Student: A methionine on a loop of this target, a helix-turn-helix domain protein from Roseobacteraceae, lies against several side chains of a nanobody. How does the rest of the interface look?

The target: MATKPYKNKKRGTGRHVQLPEWLQSSEAWSTLKPGPRALYIELKRRFNGSNNGHIILSHRDAENALNVHRNTVGGWFKELEERGFIRLTQAPHLGPSGIGKASVWSLDELPTDDMQPALKRFMSWRKKTKPPHKKQDTPSQ

The starting nanobody: QVQLVESGGGLVQAGGSLRLSCAASGFTYPISAMAWYRQAPGKEREWVAAIFIEFGVLKYADSVKGRFTISRDNAKNTVYLQMNSLKPEDTAVYYCYVNSPGNYWGQGTQVTVSA

The two are predicted to dock like this:
């Protein structure tokens, strides 16, 4: 007969966010700028062992948690998603009151809470070859 | 060298029990999750049970809750699946899965449940 445990304010004591070396050594991670790295850590802080696919982090909450100005984190979310670190599992939606952005995420590094194997798309991500930057906007004058 | 060694499969009558084992060795990184999956002929591989090791969280597919128990040897990277009250629908190849650093799969062990 299980009783509902009370909320343990000490659950963070002795807890940590693991960043595996194999994740950090990937090209996808090693070429990230600091902001997207910090955002990934903030997402993983919200992983509780059983919610990978239901990690809630809005743009506003991310900005508050990372102590950054409004509109800074959108590009960081996009970067993490494009490199295959996270996947949007529920898109943001507007509530009846207007604006509400309750994005829900999964981390590729771990199996999902419906127990799909970890996708780890970032392990195969490669920086794309861009056209030479020196192909200039040189005026014909 | 990373190895996953599965054992404990076999033929059993409906209502019977089997215990599967998966011994993980050669891992140089912490293992974050261990799980059992199964695949019946002509079907997609499906999840059965998992341990998220850091948190001690156990999860079970609805089809096996109350009949299967996943456990882990704290001294070893060995995970077990105790399968009780087996049904013909449990007939499948059972695969061990380990998350760290890649996705590692065992070769599978056959479980056959006769009516």
């Amino acid at each position: 007969m299980a009783t509902k445990p009370y909320k343990n304010k000490k659950r963070g004591t002795g807890r940590h966010v693991q960043l595996p070396e194999w994740l950090q050594s990937s090209e996808a991670w090693s070429t990230l700028k600091p902001g997207p790295r910090a955002l990934y850590i903030e997402l993983k802080r919200r992983f509780n062992g059983s919610n990978n696919g239901h990690i809630i982090l809005s743009h506003r909450d991310a900005e508050n948690a990372l102590n950054v100005h409004r509109n800074t984190v959108g590009g960081w979310f996009k970067e993490l998603e494009e490199r295959g670190f996270i996947r949007l599992t529920q898109a943001p939606h507007l509530g009846p009151s207007g604006i509400g952005k309750a994005s829900v995420w999964s981390l590729d590094e771990l199996p999902t809470d419906d127990m799909q194997p970890a996708l780890k798309r970032f392990m195969s991500w490669r920086k794309k070859t861009k056209p030479p930057h020196k192909k200039q906007d040189t005026p014909s004058q | 060298q990373v190895q996953l060694v599965e054992s404990g499969g076999g033929l059993v009558q409906a209502g019977g029990s089997l215990r599967l084992s998966c011994a993980a060795s050669g891992f140089t990184y912490p293992i974050s999750a261990m799980a059992w999956y199964r695949q019946a002929p002509g079907k997609e591989r499906e999840w059965v049970a998992a341990i998220f090791i850091e948190f001690g969280v156990l999860k079970y597919a609805d089809s096996v809750k109350g009949r299967f128990t996943i456990s882990r040897d704290n001294a070893k990277n060995t995970v077990y699946l105790q399968m009780n009250s087996l049904k013909p629908e449990d007939t499948a190849v059972y695969y061990c899965y380990v998350n760290s650093p890649g996705n590692y799969w065992g070769q599978g062990t056959q479980v056959t449940v006769s009516a």

Tutor: That is target M115, met by the nanobody's W47, A50, F52 and K59, numbering sequentially along each chain rather than by an antibody scheme. CDR3 lies along the same target loop, from E109 to K120, while CDR1 reaches the helix bearing target W22. Nothing here is measured in an assay: the structures and all effects on binding are a model's predictions.

Student: What does N103→D do in CDR3?

Tutor: It performs about the same in silico, so the starting design remains the current lead. Asparagine hydrogen-bonds to the target's A118 backbone and K120. Aspartate forms a salt bridge with K120 instead, but CDR3 loses backbone bonds to that lysine, which may cancel the gain.

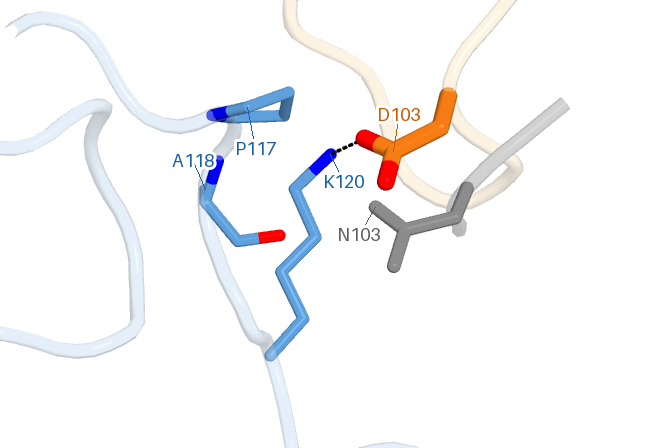
N103→D, with the old side chain gray, the new one orange, and target P117, A118 and K120 blue. Each close-up shows one of several predicted models, with close polar atoms joined by dashes; only those that persist from model to model count as bonds in the text.

Student: And P30→D in CDR1?

Tutor: This mutation is predicted to boost binding, and the candidate becomes the current lead. Proline has no lasting contact, whereas aspartate hydrogen-bonds to the target's E21 backbone and, through its own backbone, to W22. Proline lacks an amide hydrogen, so the backbone change may contribute.

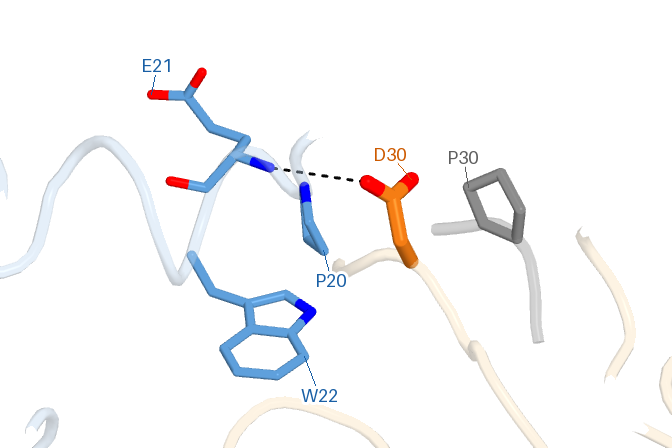
P30→D beside target P20, E21 and W22.

Student: What about N99→Q in CDR3?

Tutor: It underperforms badly in silico. Asparagine rests on target P111 and hydrogen-bonds to both the E109 backbone and K120. With glutamine, the model cannot place the nanobody reliably. Perhaps one extra carbon pushes the amide past its partners.

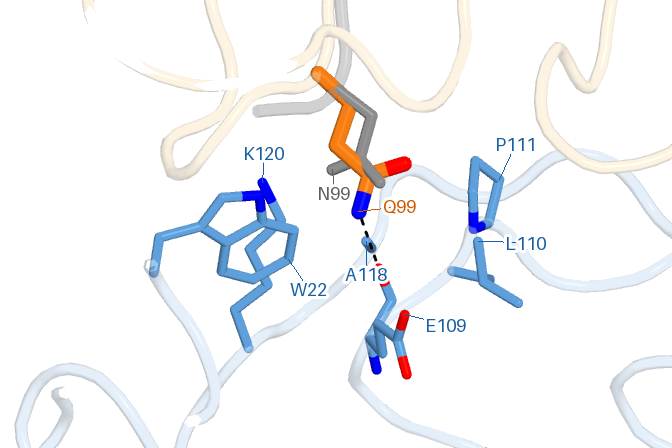
N99→Q among target E109, P111 and K120.

Student: How does L58→T in CDR2 fare?

Tutor: Predicted binding is essentially unchanged, and leucine stays. It only grazes target Y6, and threonine finds no regular partner, so little seems to be at stake.

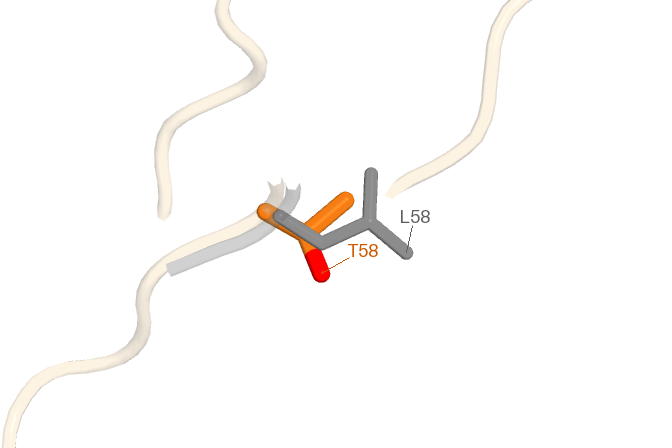
L58→T, with no target residue near enough to draw.

Student: And F52→Y, also in CDR2?

Tutor: The candidate ties with the current lead in silico and is set aside. Both rings lie against target F47, P111 and M115. Tyrosine adds a hydrogen bond to the P111 backbone and takes over contact with target G49 from nanobody F55. The bond may merely repay the cost of stripping water from the hydroxyl.

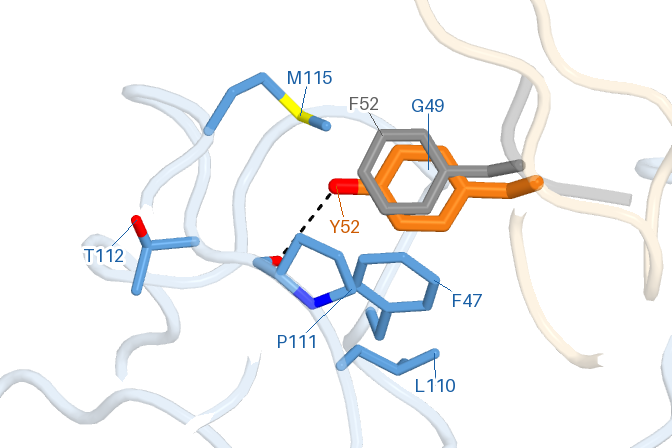
F52→Y near target F47, G49, P111 and M115.

Student: What happens with Y29→T in CDR1?

Tutor: Predicted binding holds steady, so tyrosine remains. Its ring leans on target W22, which threonine only brushes. Nanobody D30 meanwhile gains contact with target P20, possibly compensating.

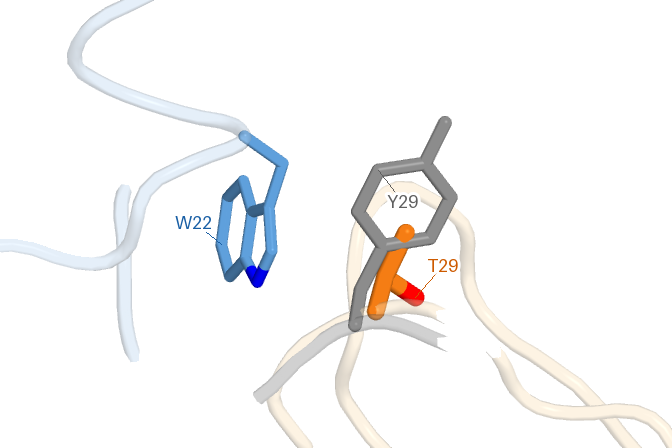
Y29→T next to target W22.

Student: And N99→T?

Tutor: It is predicted to diminish binding sharply. Threonine keeps the contacts with target P111 and K120 but loses the bond to the E109 backbone, and nanobody N103 loses its bond to K120. Being small and polar apparently cannot replace asparagine's geometry.

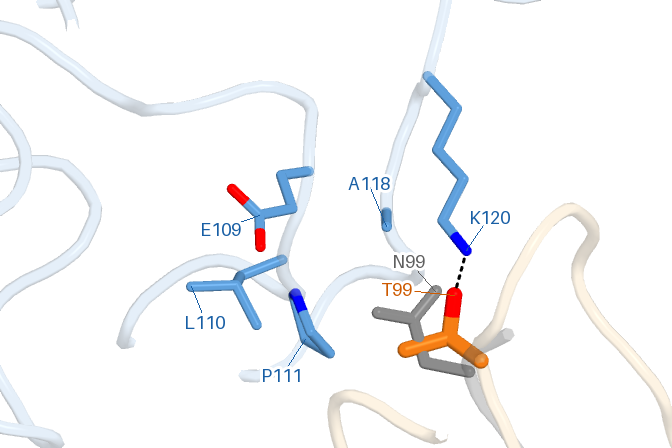
N99→T with target E109, P111 and K120.

Student: What does D30→G do?

Tutor: It underperforms the current lead in silico, so aspartate stays. The hydrogen bonds to target E21 and W22 give way to a faint touch on W22. Removing proline therefore seems insufficient: aspartate's side chain probably helps, and glycine may also loosen the loop.

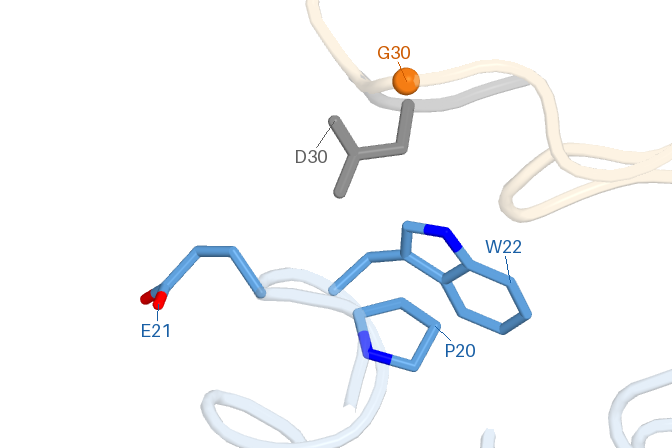
D30→G beside target P20, E21 and W22.

Student: How about P101→F in CDR3?

Tutor: It comes out level in silico and is not kept. Proline already sits against target W22. Phenylalanine also reaches M123, but the added nonpolar contact brings no evident benefit.

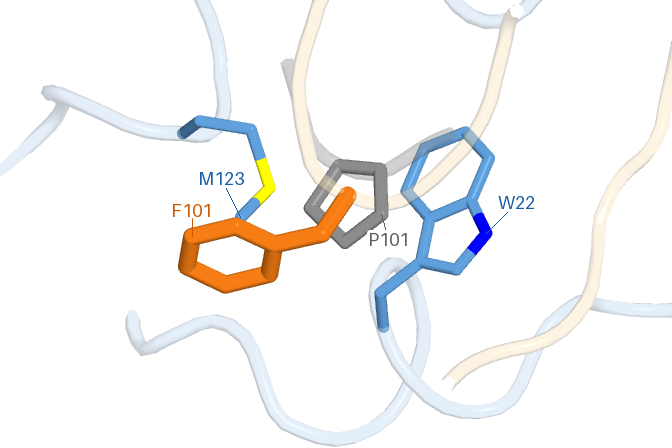
P101→F near target W22 and M123.

Student: And next door, G102→W?

Tutor: Little change in binding is predicted, and glycine stays. The backbone bond to target K120 survives, and tryptophan adds contact with M123. There appears to be room for bulk here, without reward.

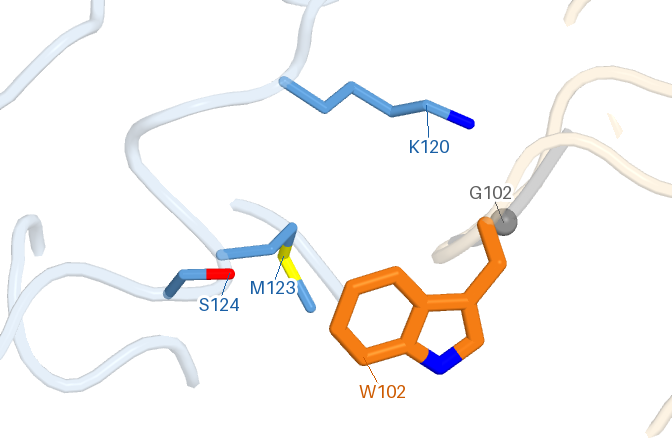
G102→W with target K120, M123 and S124.

Student: What about F55→L in CDR2?

Tutor: This candidate outperforms in silico and becomes the current lead, carrying D30 too. Phenylalanine touches target F47 and G49, whereas leucine touches F47 and N48. Nanobody F52 now reaches G49, and D30 reaches target P20. A smaller hydrophobic side chain may let the surfaces settle together, though these modest shifts do not fully explain the gain.

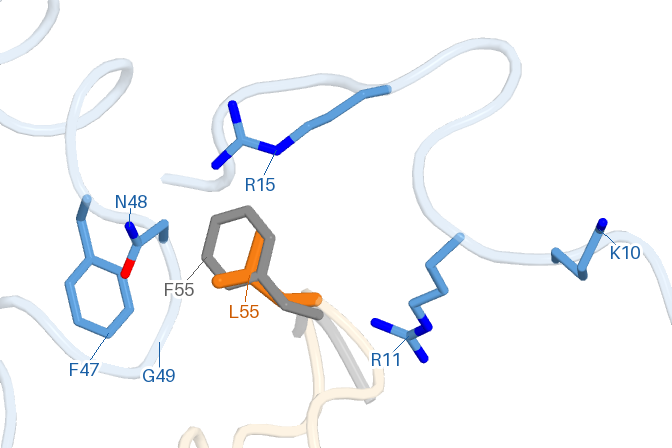
F55→L near target F47, N48 and G49.

Student: And N99→W?

Tutor: Binding is predicted to diminish greatly. No dependable bound arrangement emerges, so the new contacts are unknown. The large indole probably cannot fit where asparagine links target E109 and K120.

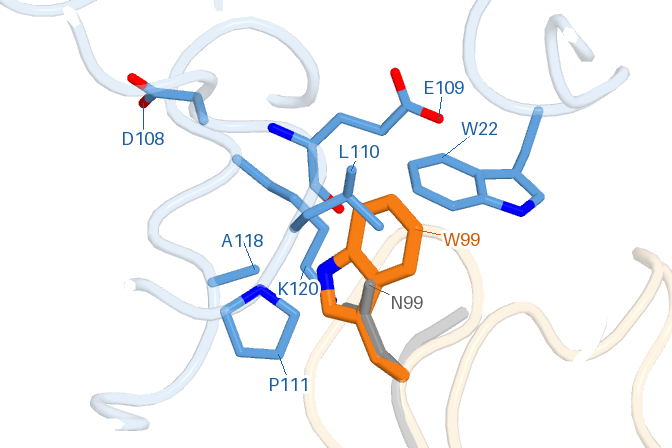
N99→W laid onto the earlier design's pose, with target E109, P111 and K120.

Student: What does S100→M do in CDR3?

Tutor: It underperforms in silico, and serine remains. Both residues bond to target K120 through their backbone, so the contacts do not explain the decline.

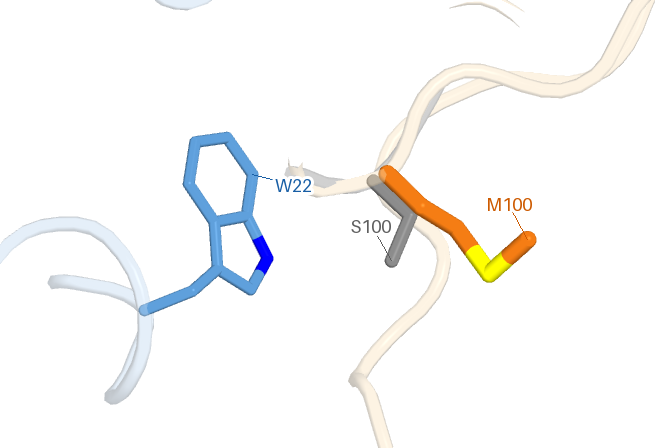
S100→M near target W22.

Student: How does K59→Y in CDR2 fare?

Tutor: In silico it underperforms by a wide margin. Lysine hydrogen-bonds to the target's D113 backbone, while tyrosine lies against T3, P5 and S50 instead. Nanobody A50 also loses target M115, and nanobody E54 comes near the similarly negative target E109. The likely cost is a poorer hold on the M115 loop.

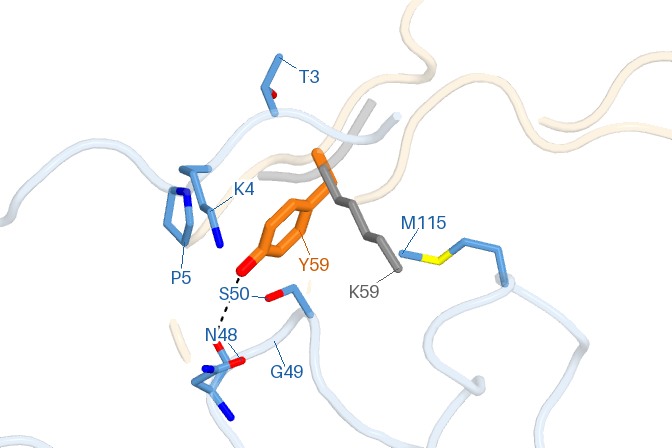
K59→Y among target T3, P5, S50 and M115.

Student: And F52→L?

Tutor: It roughly matches the current lead in silico, so phenylalanine stays. Leucine keeps only target G49, giving up F47, P111 and M115, and the contacts do not reveal why that is tolerated. Nanobody E54 approaches target E109 here too, suggesting that this repulsion alone does not account for K59→Y.

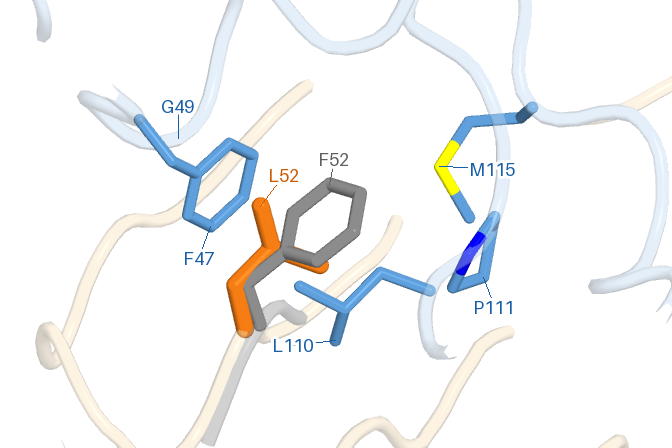
F52→L near target F47, G49, P111 and M115.

Student: What about P101→L?

Tutor: Predicted binding hardly moves, and proline is retained. Like phenylalanine, leucine keeps target W22 and adds M123. Nanobody N103 loses its bond to target K120 with no net harm, which points to the missing E109 bond as the likelier trouble in N99→T.

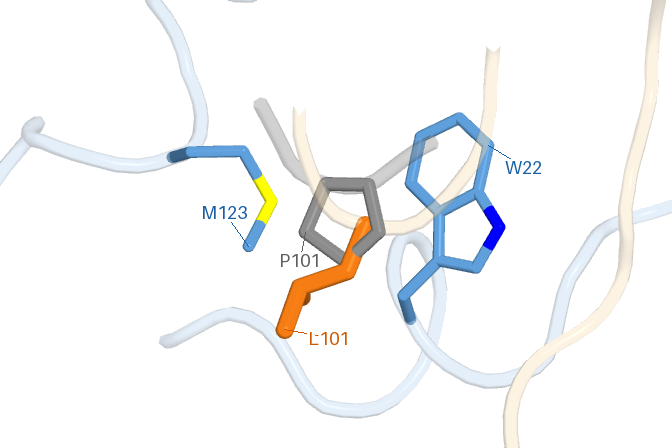
P101→L beside target W22 and M123.

Student: And Y97→R in CDR3?

Tutor: That mutation is predicted to diminish binding severely. Tyrosine lies against target P111 and P117 and hydrogen-bonds to the A118 backbone. With arginine, the nanobody's placement is uncertain. Aromatic rings pair well with prolines, and a flexible, charged chain is presumably a poor substitute.

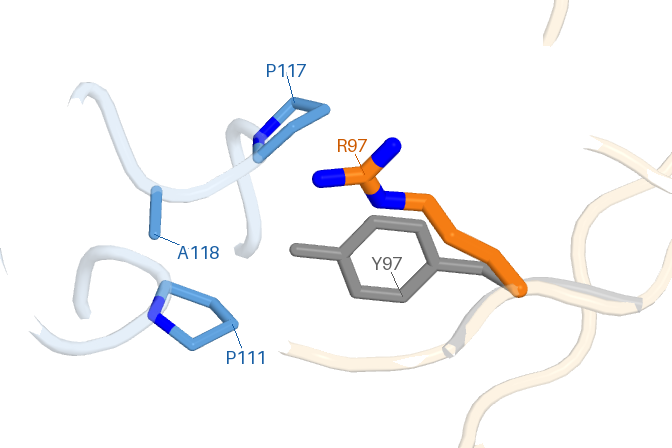
Y97→R laid onto the earlier design's pose, with target P111, P117 and A118.

Student: Which design is best overall?

Tutor: The one carrying P30→D and F55→L, which far outperforms the start in silico and has a confidently predicted interface.

Its sequence: QVQLVESGGGLVQAGGSLRLSCAASGFTYDISAMAWYRQAPGKEREWVAAIFIELGVLKYADSVKGRFTISRDNAKNTVYLQMNSLKPEDTAVYYCYVNSPGNYWGQGTQVTVSA

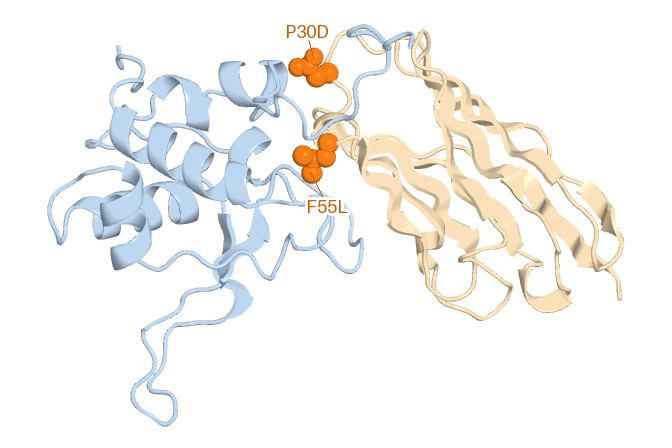
The final complex, with the target pale blue, the nanobody pale orange, and the side chains from P30→D and F55→L as orange spheres.

Student: So what does this target want from a binder?

Tutor: The predictions favor precise hydrogen bonds to the backbone of the target loop from E109 to K120. On the nanobody, that means asparagine's short amide at 99, tyrosine's ring and hydroxyl at 97, and lysine's long reach at 59. They also prefer aspartate at 30 against the target helix, leucine over phenylalanine at 55, and serine over methionine at 100.

In the final model, framework Y37, W47 and W105 also hold that loop, and nanobody E54 forms a salt bridge with target K44, though no mutation tests these. Nanobody positions 29, 52, 58 and 101 to 103 tolerate the substitutions tried, and extra contact with target M123 earns nothing. Above all, the predictions argue against reshaping N99, putting arginine at 97, or trading K59's backbone partner for aromatic contact elsewhere.